Interviewer: What surface does this nanobody cover?

Designer: A largely helical, hydrophobic patch with polar edges on an anti-sigma factor antagonist from Planctomycetota. The structures and binding outcomes here are all predictions, with no measurements behind them.

Interviewer: The target is: MEQGQPRIEIEYGLDVTFATFTEEKILEEQQIKELQDALDAVIEKNENKKLILNFVNVKFMTSAVLGLLVRVHKKVIELGGKLQLSNLDSNLRRVFEITQLTKVFDIS

The starting binder, numbered sequentially rather than by an antibody scheme, is: QLQLVESGGGLVQAGGSLRLSCTASGSIFLMGWFRQGPGKEREFVAVIDRDEVLIYYVDSVKGRFTISRDNAKNTLYLQMNSLKSEDTAVYYCAALGLFGVMQLYWGKGTRVTVSS

The predicted pose of the binder on its target:
């Protein structure tokens, strides 16, 4: 249903790549699958450079997005890169803090 | 609303073992154990995700406690071995549901008392 707009906007820099989620809500299985496919392609092209996932637009997400992030983190590390999460909404950041996901992910 | 029910707490002698259980009313992505000792703030103990890719323990319990889950039963376990008086606390189960907006749910807790 939600087609036409890219779900993620990519900016490739010299030492770092920025991937910005464009949607306010990441709640649906098909949406998450499309994000996974897009991020897999970005990770392959990015190789060992730093990848920043920018959550500036994201207000709500399911816990399945955490599964996506764990997968992305593993793939990035396997290629020798680094993953950083940026601009998490305060309510989402609180969940990461309480659950200790801040010890798994580099969050700024 | 996701409901969590802990069980398995009790009185045990130092050096002893207990196994805590937490049963959820629905499917769970991330589950964990927290505890609150007398006069202390609630503290993180251990967490496990659905696929057991992410398993994490607070340093004070590493090597003594084991977190595990049975997804078919929506049940989280904490095997506590070599218990110390410092482990005396109310133990809480916490979870992120598999579906719906990411939200942390809490059980009512189960008391563990370790006597010397």

Does the binder mutation pair p.Phe99Gly + p.Val101Leu strengthen or weaken binding?

Designer: It is predicted to weaken it. Binder Phe99 has no stable contact and Val101 only grazes target Leu27, Phe60 and Met61, yet the candidate cannot be placed reliably. Glycine may loosen the loop.

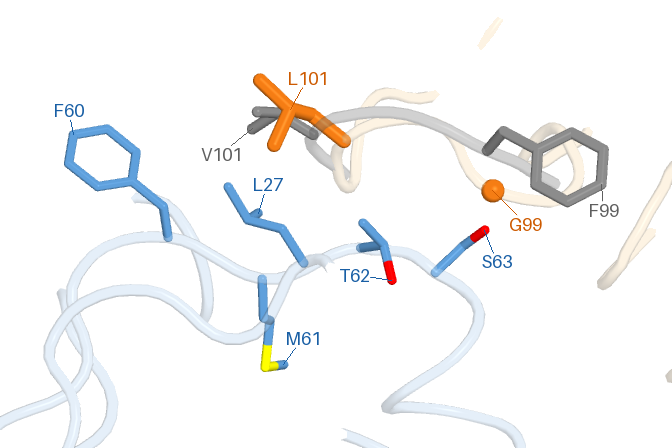
The p.Phe99Gly + p.Val101Leu sites, old side chains gray and new orange, with target Leu27 and Phe60 to Ser63 in blue. Throughout, dashed lines are the polar contacts of just the one model drawn; the text follows the consensus of the predictions, so the two can differ.

Interviewer: What is the impact of p.Val53Asp + p.Gly100Gln?

Designer: Predicted binding increases, making this the running best. Binder residue 53 trades packing against target Val70 for a salt bridge with Lys74. Binder Gln100 and Leu98 gain backbone hydrogen bonds to target Ser63 and Ala64, respectively. Either mutation could be responsible.

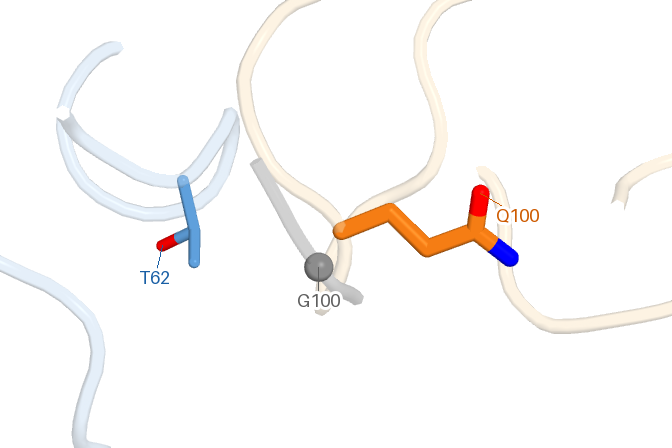
The p.Gly100Gln site with target Thr62.

Interviewer: Gain, loss or no change from p.Leu96Ile + p.Gly97Ser?

Designer: A large predicted loss. Binder Leu96 ordinarily meets target Val95, and Gly97 hydrogen-bonds to target Ser63, but now no reliable pose emerges. Extra bulk near the backbone may distort the loop.

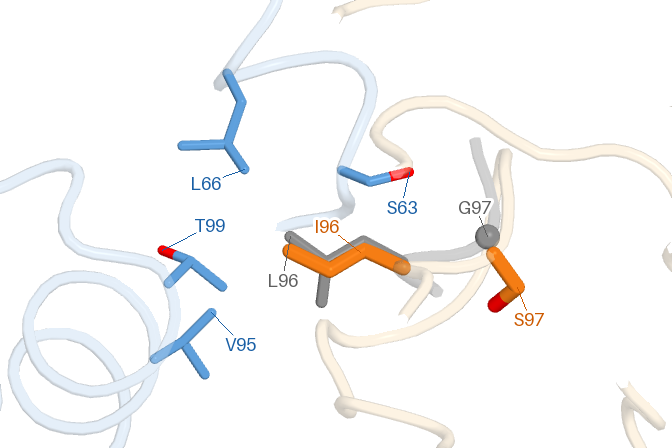
The p.Leu96Ile + p.Gly97Ser sites with target Ser63, Leu66, Val95 and Thr99.

Interviewer: Is p.Leu54Tyr likely to strengthen binding?

Designer: No, it is predicted to be neutral, so it is dropped. Tyrosine keeps leucine's contacts with target Leu101 and Val104 and hydrogen-bonds to the target's Gln100 backbone, without evident benefit.

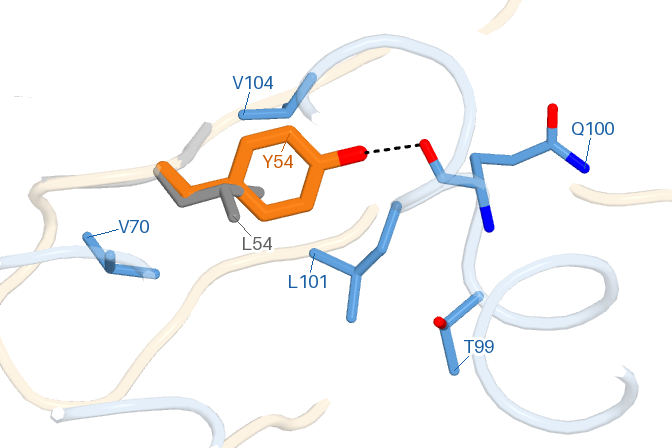
The p.Leu54Tyr site with target Val70, Thr99, Gln100, Leu101 and Val104.

Interviewer: Is p.Leu54Ile + p.Gln100Ser worse than the running best?

Designer: No, it is computed to be equivalent, and is not kept. Isoleucine adds target Val70 to its contacts. Serine preserves the bond to target Ser63, which uses only backbone atoms.

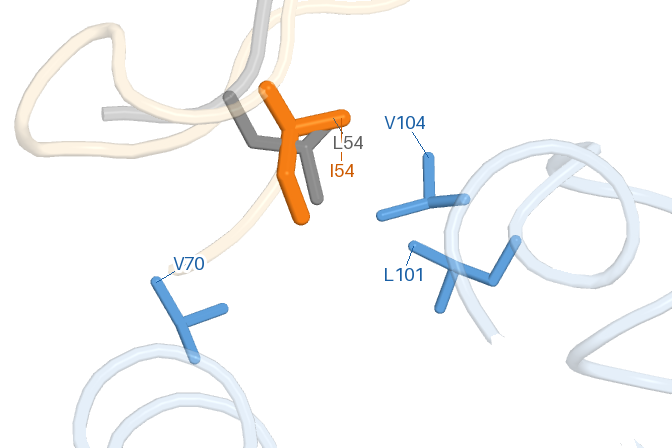
The p.Leu54Ile site with target Val70, Leu101 and Val104.

Interviewer: Does p.Val47Trp + p.Leu104Val strengthen or weaken binding?

Designer: It is predicted to weaken it. Tryptophan packs and hydrogen-bonds at target Thr99, which binder Val47 only skims. But shortening binder Leu104 loses most packing against target Ile98 and Thr99, perhaps outweighing that addition.

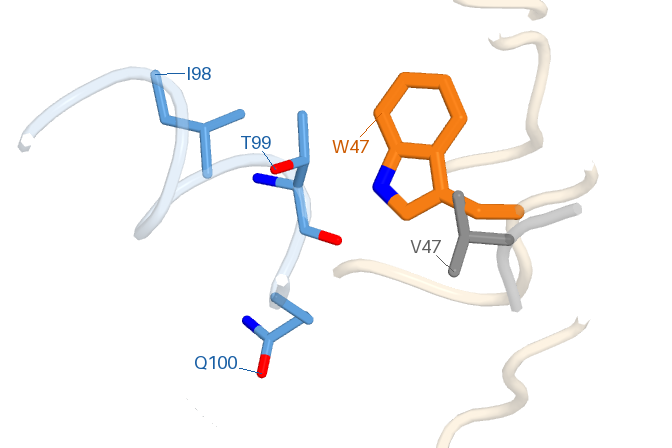
The p.Val47Trp site with target Ile98, Thr99 and Gln100.

Interviewer: What is the impact of p.Leu104Ile?

Designer: Modelled binding is unaffected, so leucine stays. Both side chains reach target Ile98 and Thr99, suggesting that size matters more here than branching.

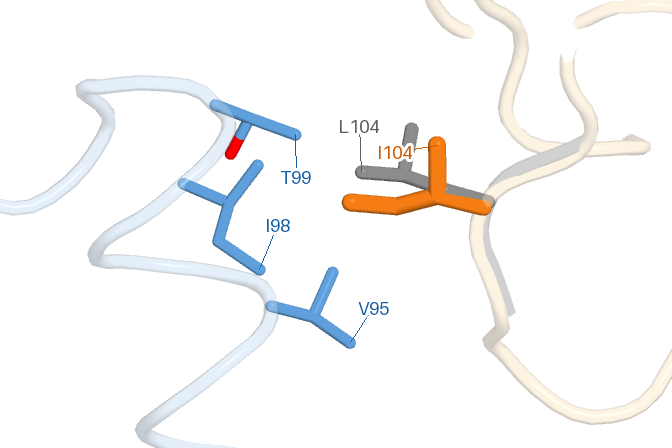
The p.Leu104Ile site with target Val95, Ile98 and Thr99.

Interviewer: Gain, loss or no change from p.Leu30Asp + p.Leu96Trp?

Designer: A large predicted loss, with no dependable pose. Binder Leu30 ordinarily lies against target Thr99 and Leu101, and binder Leu96 against target Val95. Burying a charge, inserting a bulky ring, or both could disrupt this packing.

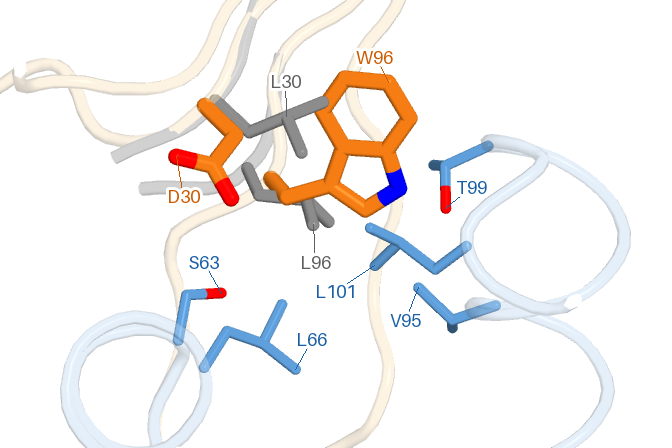
The p.Leu30Asp + p.Leu96Trp candidate laid onto the earlier pose, with target Ser63, Leu66, Val95, Thr99 and Leu101.

Interviewer: Is p.Phe29Gln likely to strengthen binding?

Designer: Yes, the predicted gain is large, and this becomes the running best. Glutamine keeps contact with target Ser63 and Leu66 but leaves Gly67, while binder Leu30 reaches target Leu66 and binder Phe44 reaches target Thr99. A slimmer, flexible side chain may let its neighbours settle better.

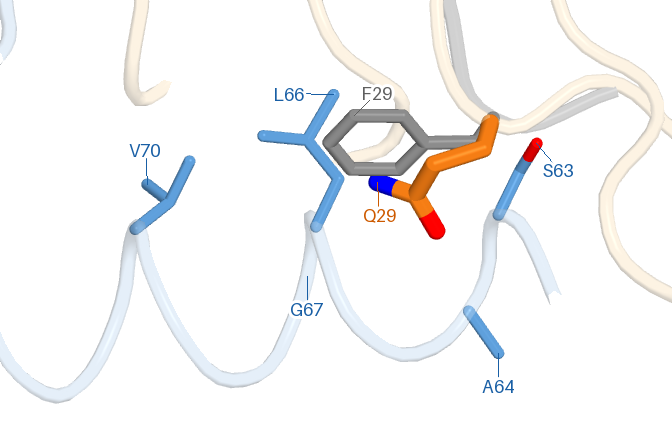
The p.Phe29Gln site with target Ser63, Ala64, Leu66, Gly67 and Val70.

Interviewer: Is p.Leu54Ile + p.Val101Leu worse than the running best?

Designer: No, it is predicted to be better, and both mutations carry forward. Binder Ile54 and Asp53 gain packing against target Val70, while binder residue 101 still only brushes the target. Isoleucine's earlier pairing is neutral, so it cannot take sole credit.

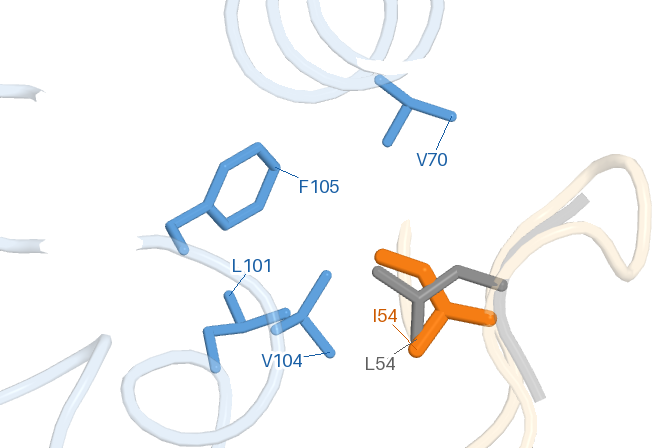
The p.Leu54Ile site with target Val70, Leu101, Val104 and Phe105.

Interviewer: Does p.Asp49Lys + p.Gly97Ser strengthen or weaken binding?

Designer: It is predicted to weaken it greatly. The pose shifts, binder residue 49 loses its faint touch on target Val70, and residue 97 loses its hydrogen bond to target Ser63. Serine is again suspect, though the charge reversal may contribute.

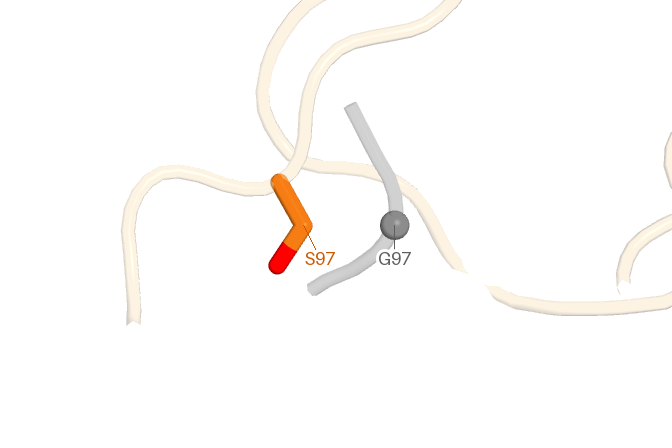
The p.Gly97Ser site, with the old binder laid onto the new pose.

Interviewer: What is the impact of p.Tyr56Trp + p.Met102Ser?

Designer: Predicted binding decreases sharply. Binder Met102 bonds to the target's Met61 backbone and nestles among Met61, Ser63, Leu92, Val95 and Phe96. Serine holds none of these, probably removing an anchor. Tryptophan keeps target Lys103 but loses target Gln100.

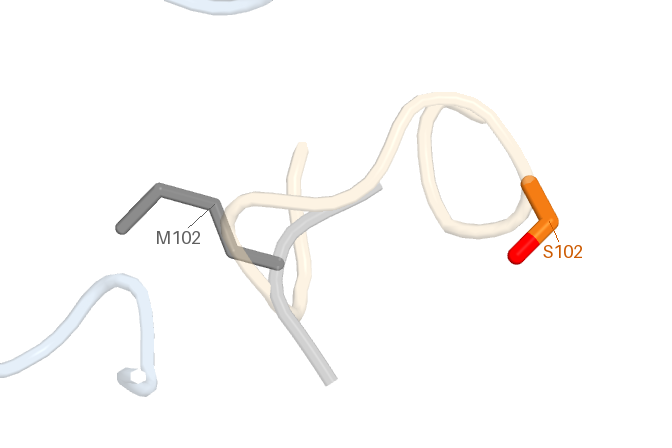
The p.Met102Ser site, with the old binder laid onto the new pose.

Interviewer: Gain, loss or no change from p.Leu30Pro + p.Asp53Ser?

Designer: A large computed loss. Proline gives up leucine's packing against target Leu66, Thr99 and Leu101, and uncharged serine forfeits the salt bridge to target Lys74. Their effects cannot be separated.

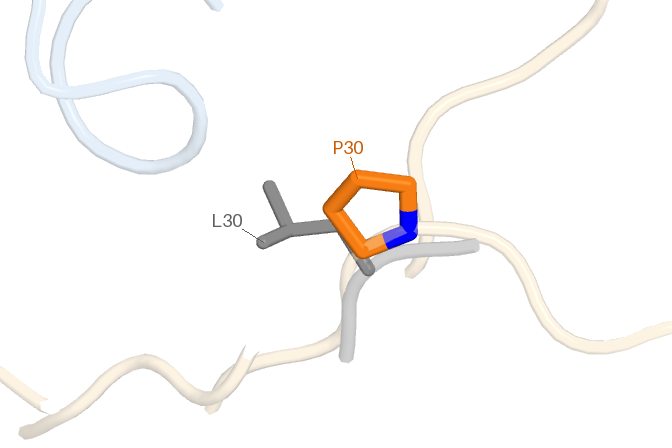
The p.Leu30Pro site, with the old binder laid onto the new pose.

Interviewer: Is p.Leu98Tyr likely to strengthen binding?

Designer: No, the prediction is neutral, so leucine remains. Tyrosine retains the packing and backbone bond at target Ala64 and adds a hydrogen bond to target Glu29, which may merely replace bonds to water.

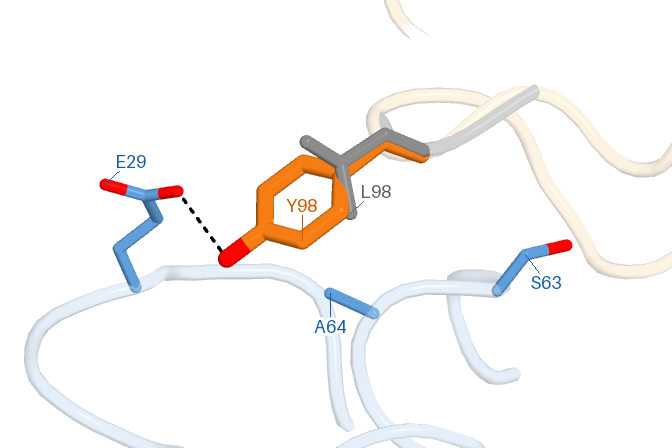
The p.Leu98Tyr site with target Glu29, Ser63 and Ala64.

Interviewer: Is p.Leu96Ile + p.Leu98Thr worse than the running best?

Designer: Yes, it is predicted to be far worse. Isoleucine only grazes target Val95, and threonine loses both packing and backbone bonding at target Ala64. Both branch close to the backbone, which this loop may tolerate poorly.

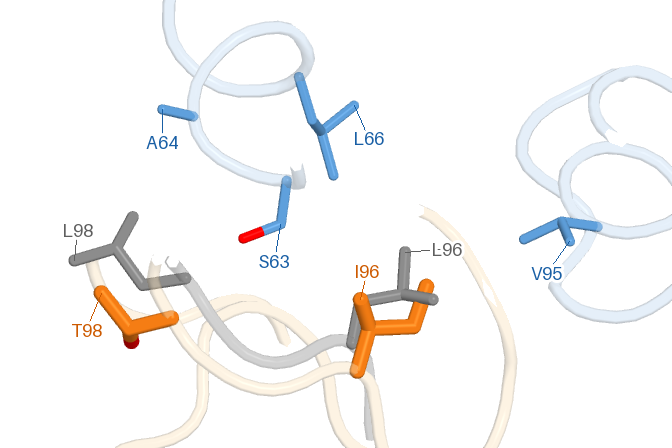
The p.Leu96Ile + p.Leu98Thr sites with target Ser63, Ala64, Leu66 and Val95.

Interviewer: Does p.Leu96His + p.Leu101Lys strengthen or weaken binding?

Designer: It is predicted to weaken it greatly. Histidine still meets target Val95 and now presses on Ser63, which loses its hydrogen bond with binder Gly97. Lysine, like the leucine it replaces, makes only glancing contact. Added polarity may unsettle the loop.

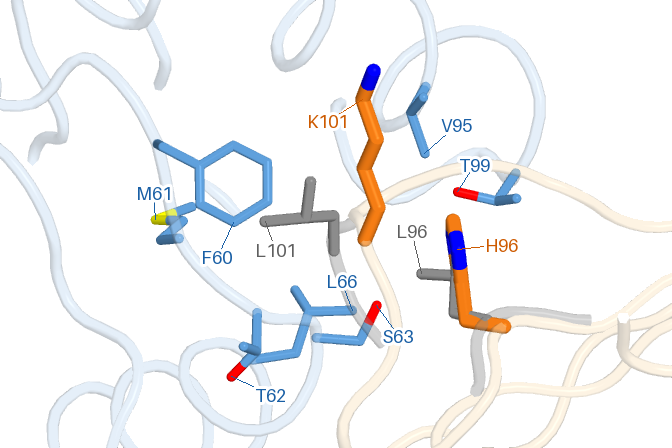
The p.Leu96His + p.Leu101Lys sites with target Phe60 to Ser63, Leu66, Val95 and Thr99.

Interviewer: What is the impact of p.Ile54Leu + p.Gln100Gly?

Designer: Modelled binding falls steeply. Leucine contacts target Phe105 in place of target Leu101. Glycine keeps the backbone bond to target Ser63, but binder Leu98 lets go of target Ala64, possibly because the loop is more flexible.

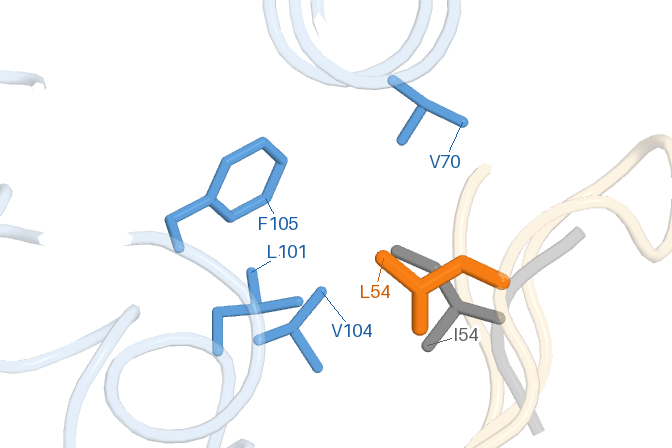
The p.Ile54Leu site with target Val70, Leu101, Val104 and Phe105.

Interviewer: Which design is best overall?

Designer: The one carrying p.Phe29Gln + p.Val53Asp + p.Leu54Ile + p.Gly100Gln + p.Val101Leu. It is predicted to bind far better than the start, with a confidently modelled interface.

Its sequence is: QLQLVESGGGLVQAGGSLRLSCTASGSIQLMGWFRQGPGKEREFVAVIDRDEDIIYYVDSVKGRFTISRDNAKNTLYLQMNSLKSEDTAVYYCAALGLFQLMQLYWGKGTRVTVSS

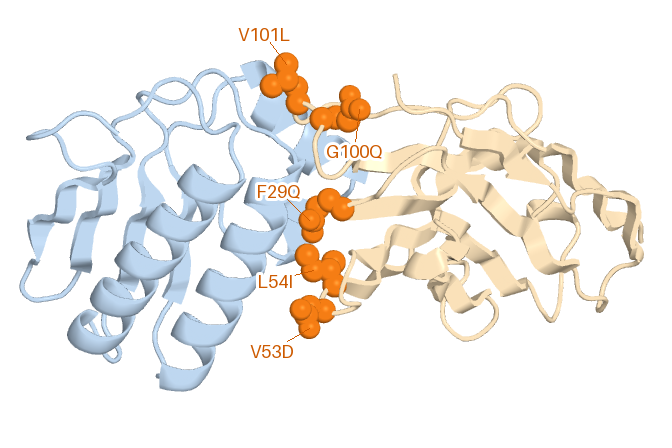
The whole final complex, target pale blue and binder pale orange, with the mutated side chains as orange spheres.

Interviewer: What does this target want from a binder?

Designer: The predictions favor a hydrophobic core: binder Leu30 against target Leu66, Thr99 and Leu101, binder Leu96 and Met102 around target Val95, binder Ile54 by target Val70, and leucine or isoleucine at binder 104 against target Ile98. Around it, they favor glutamine over phenylalanine at binder 29, an aspartate facing target Lys74, and backbone hydrogen bonds from binder Gly97, Leu98, Gln100 and Met102 to target Met61, Ser63 and Ala64.

In the binder, they disfavor replacing Leu96 or Gly97, putting aspartate or proline at 30, shortening 102 or 104, and introducing glycine at 99 or 100, though these warnings all rest on paired mutations. Extra hydrogen bonds from tyrosine at 54 or 98 bring no predicted gain.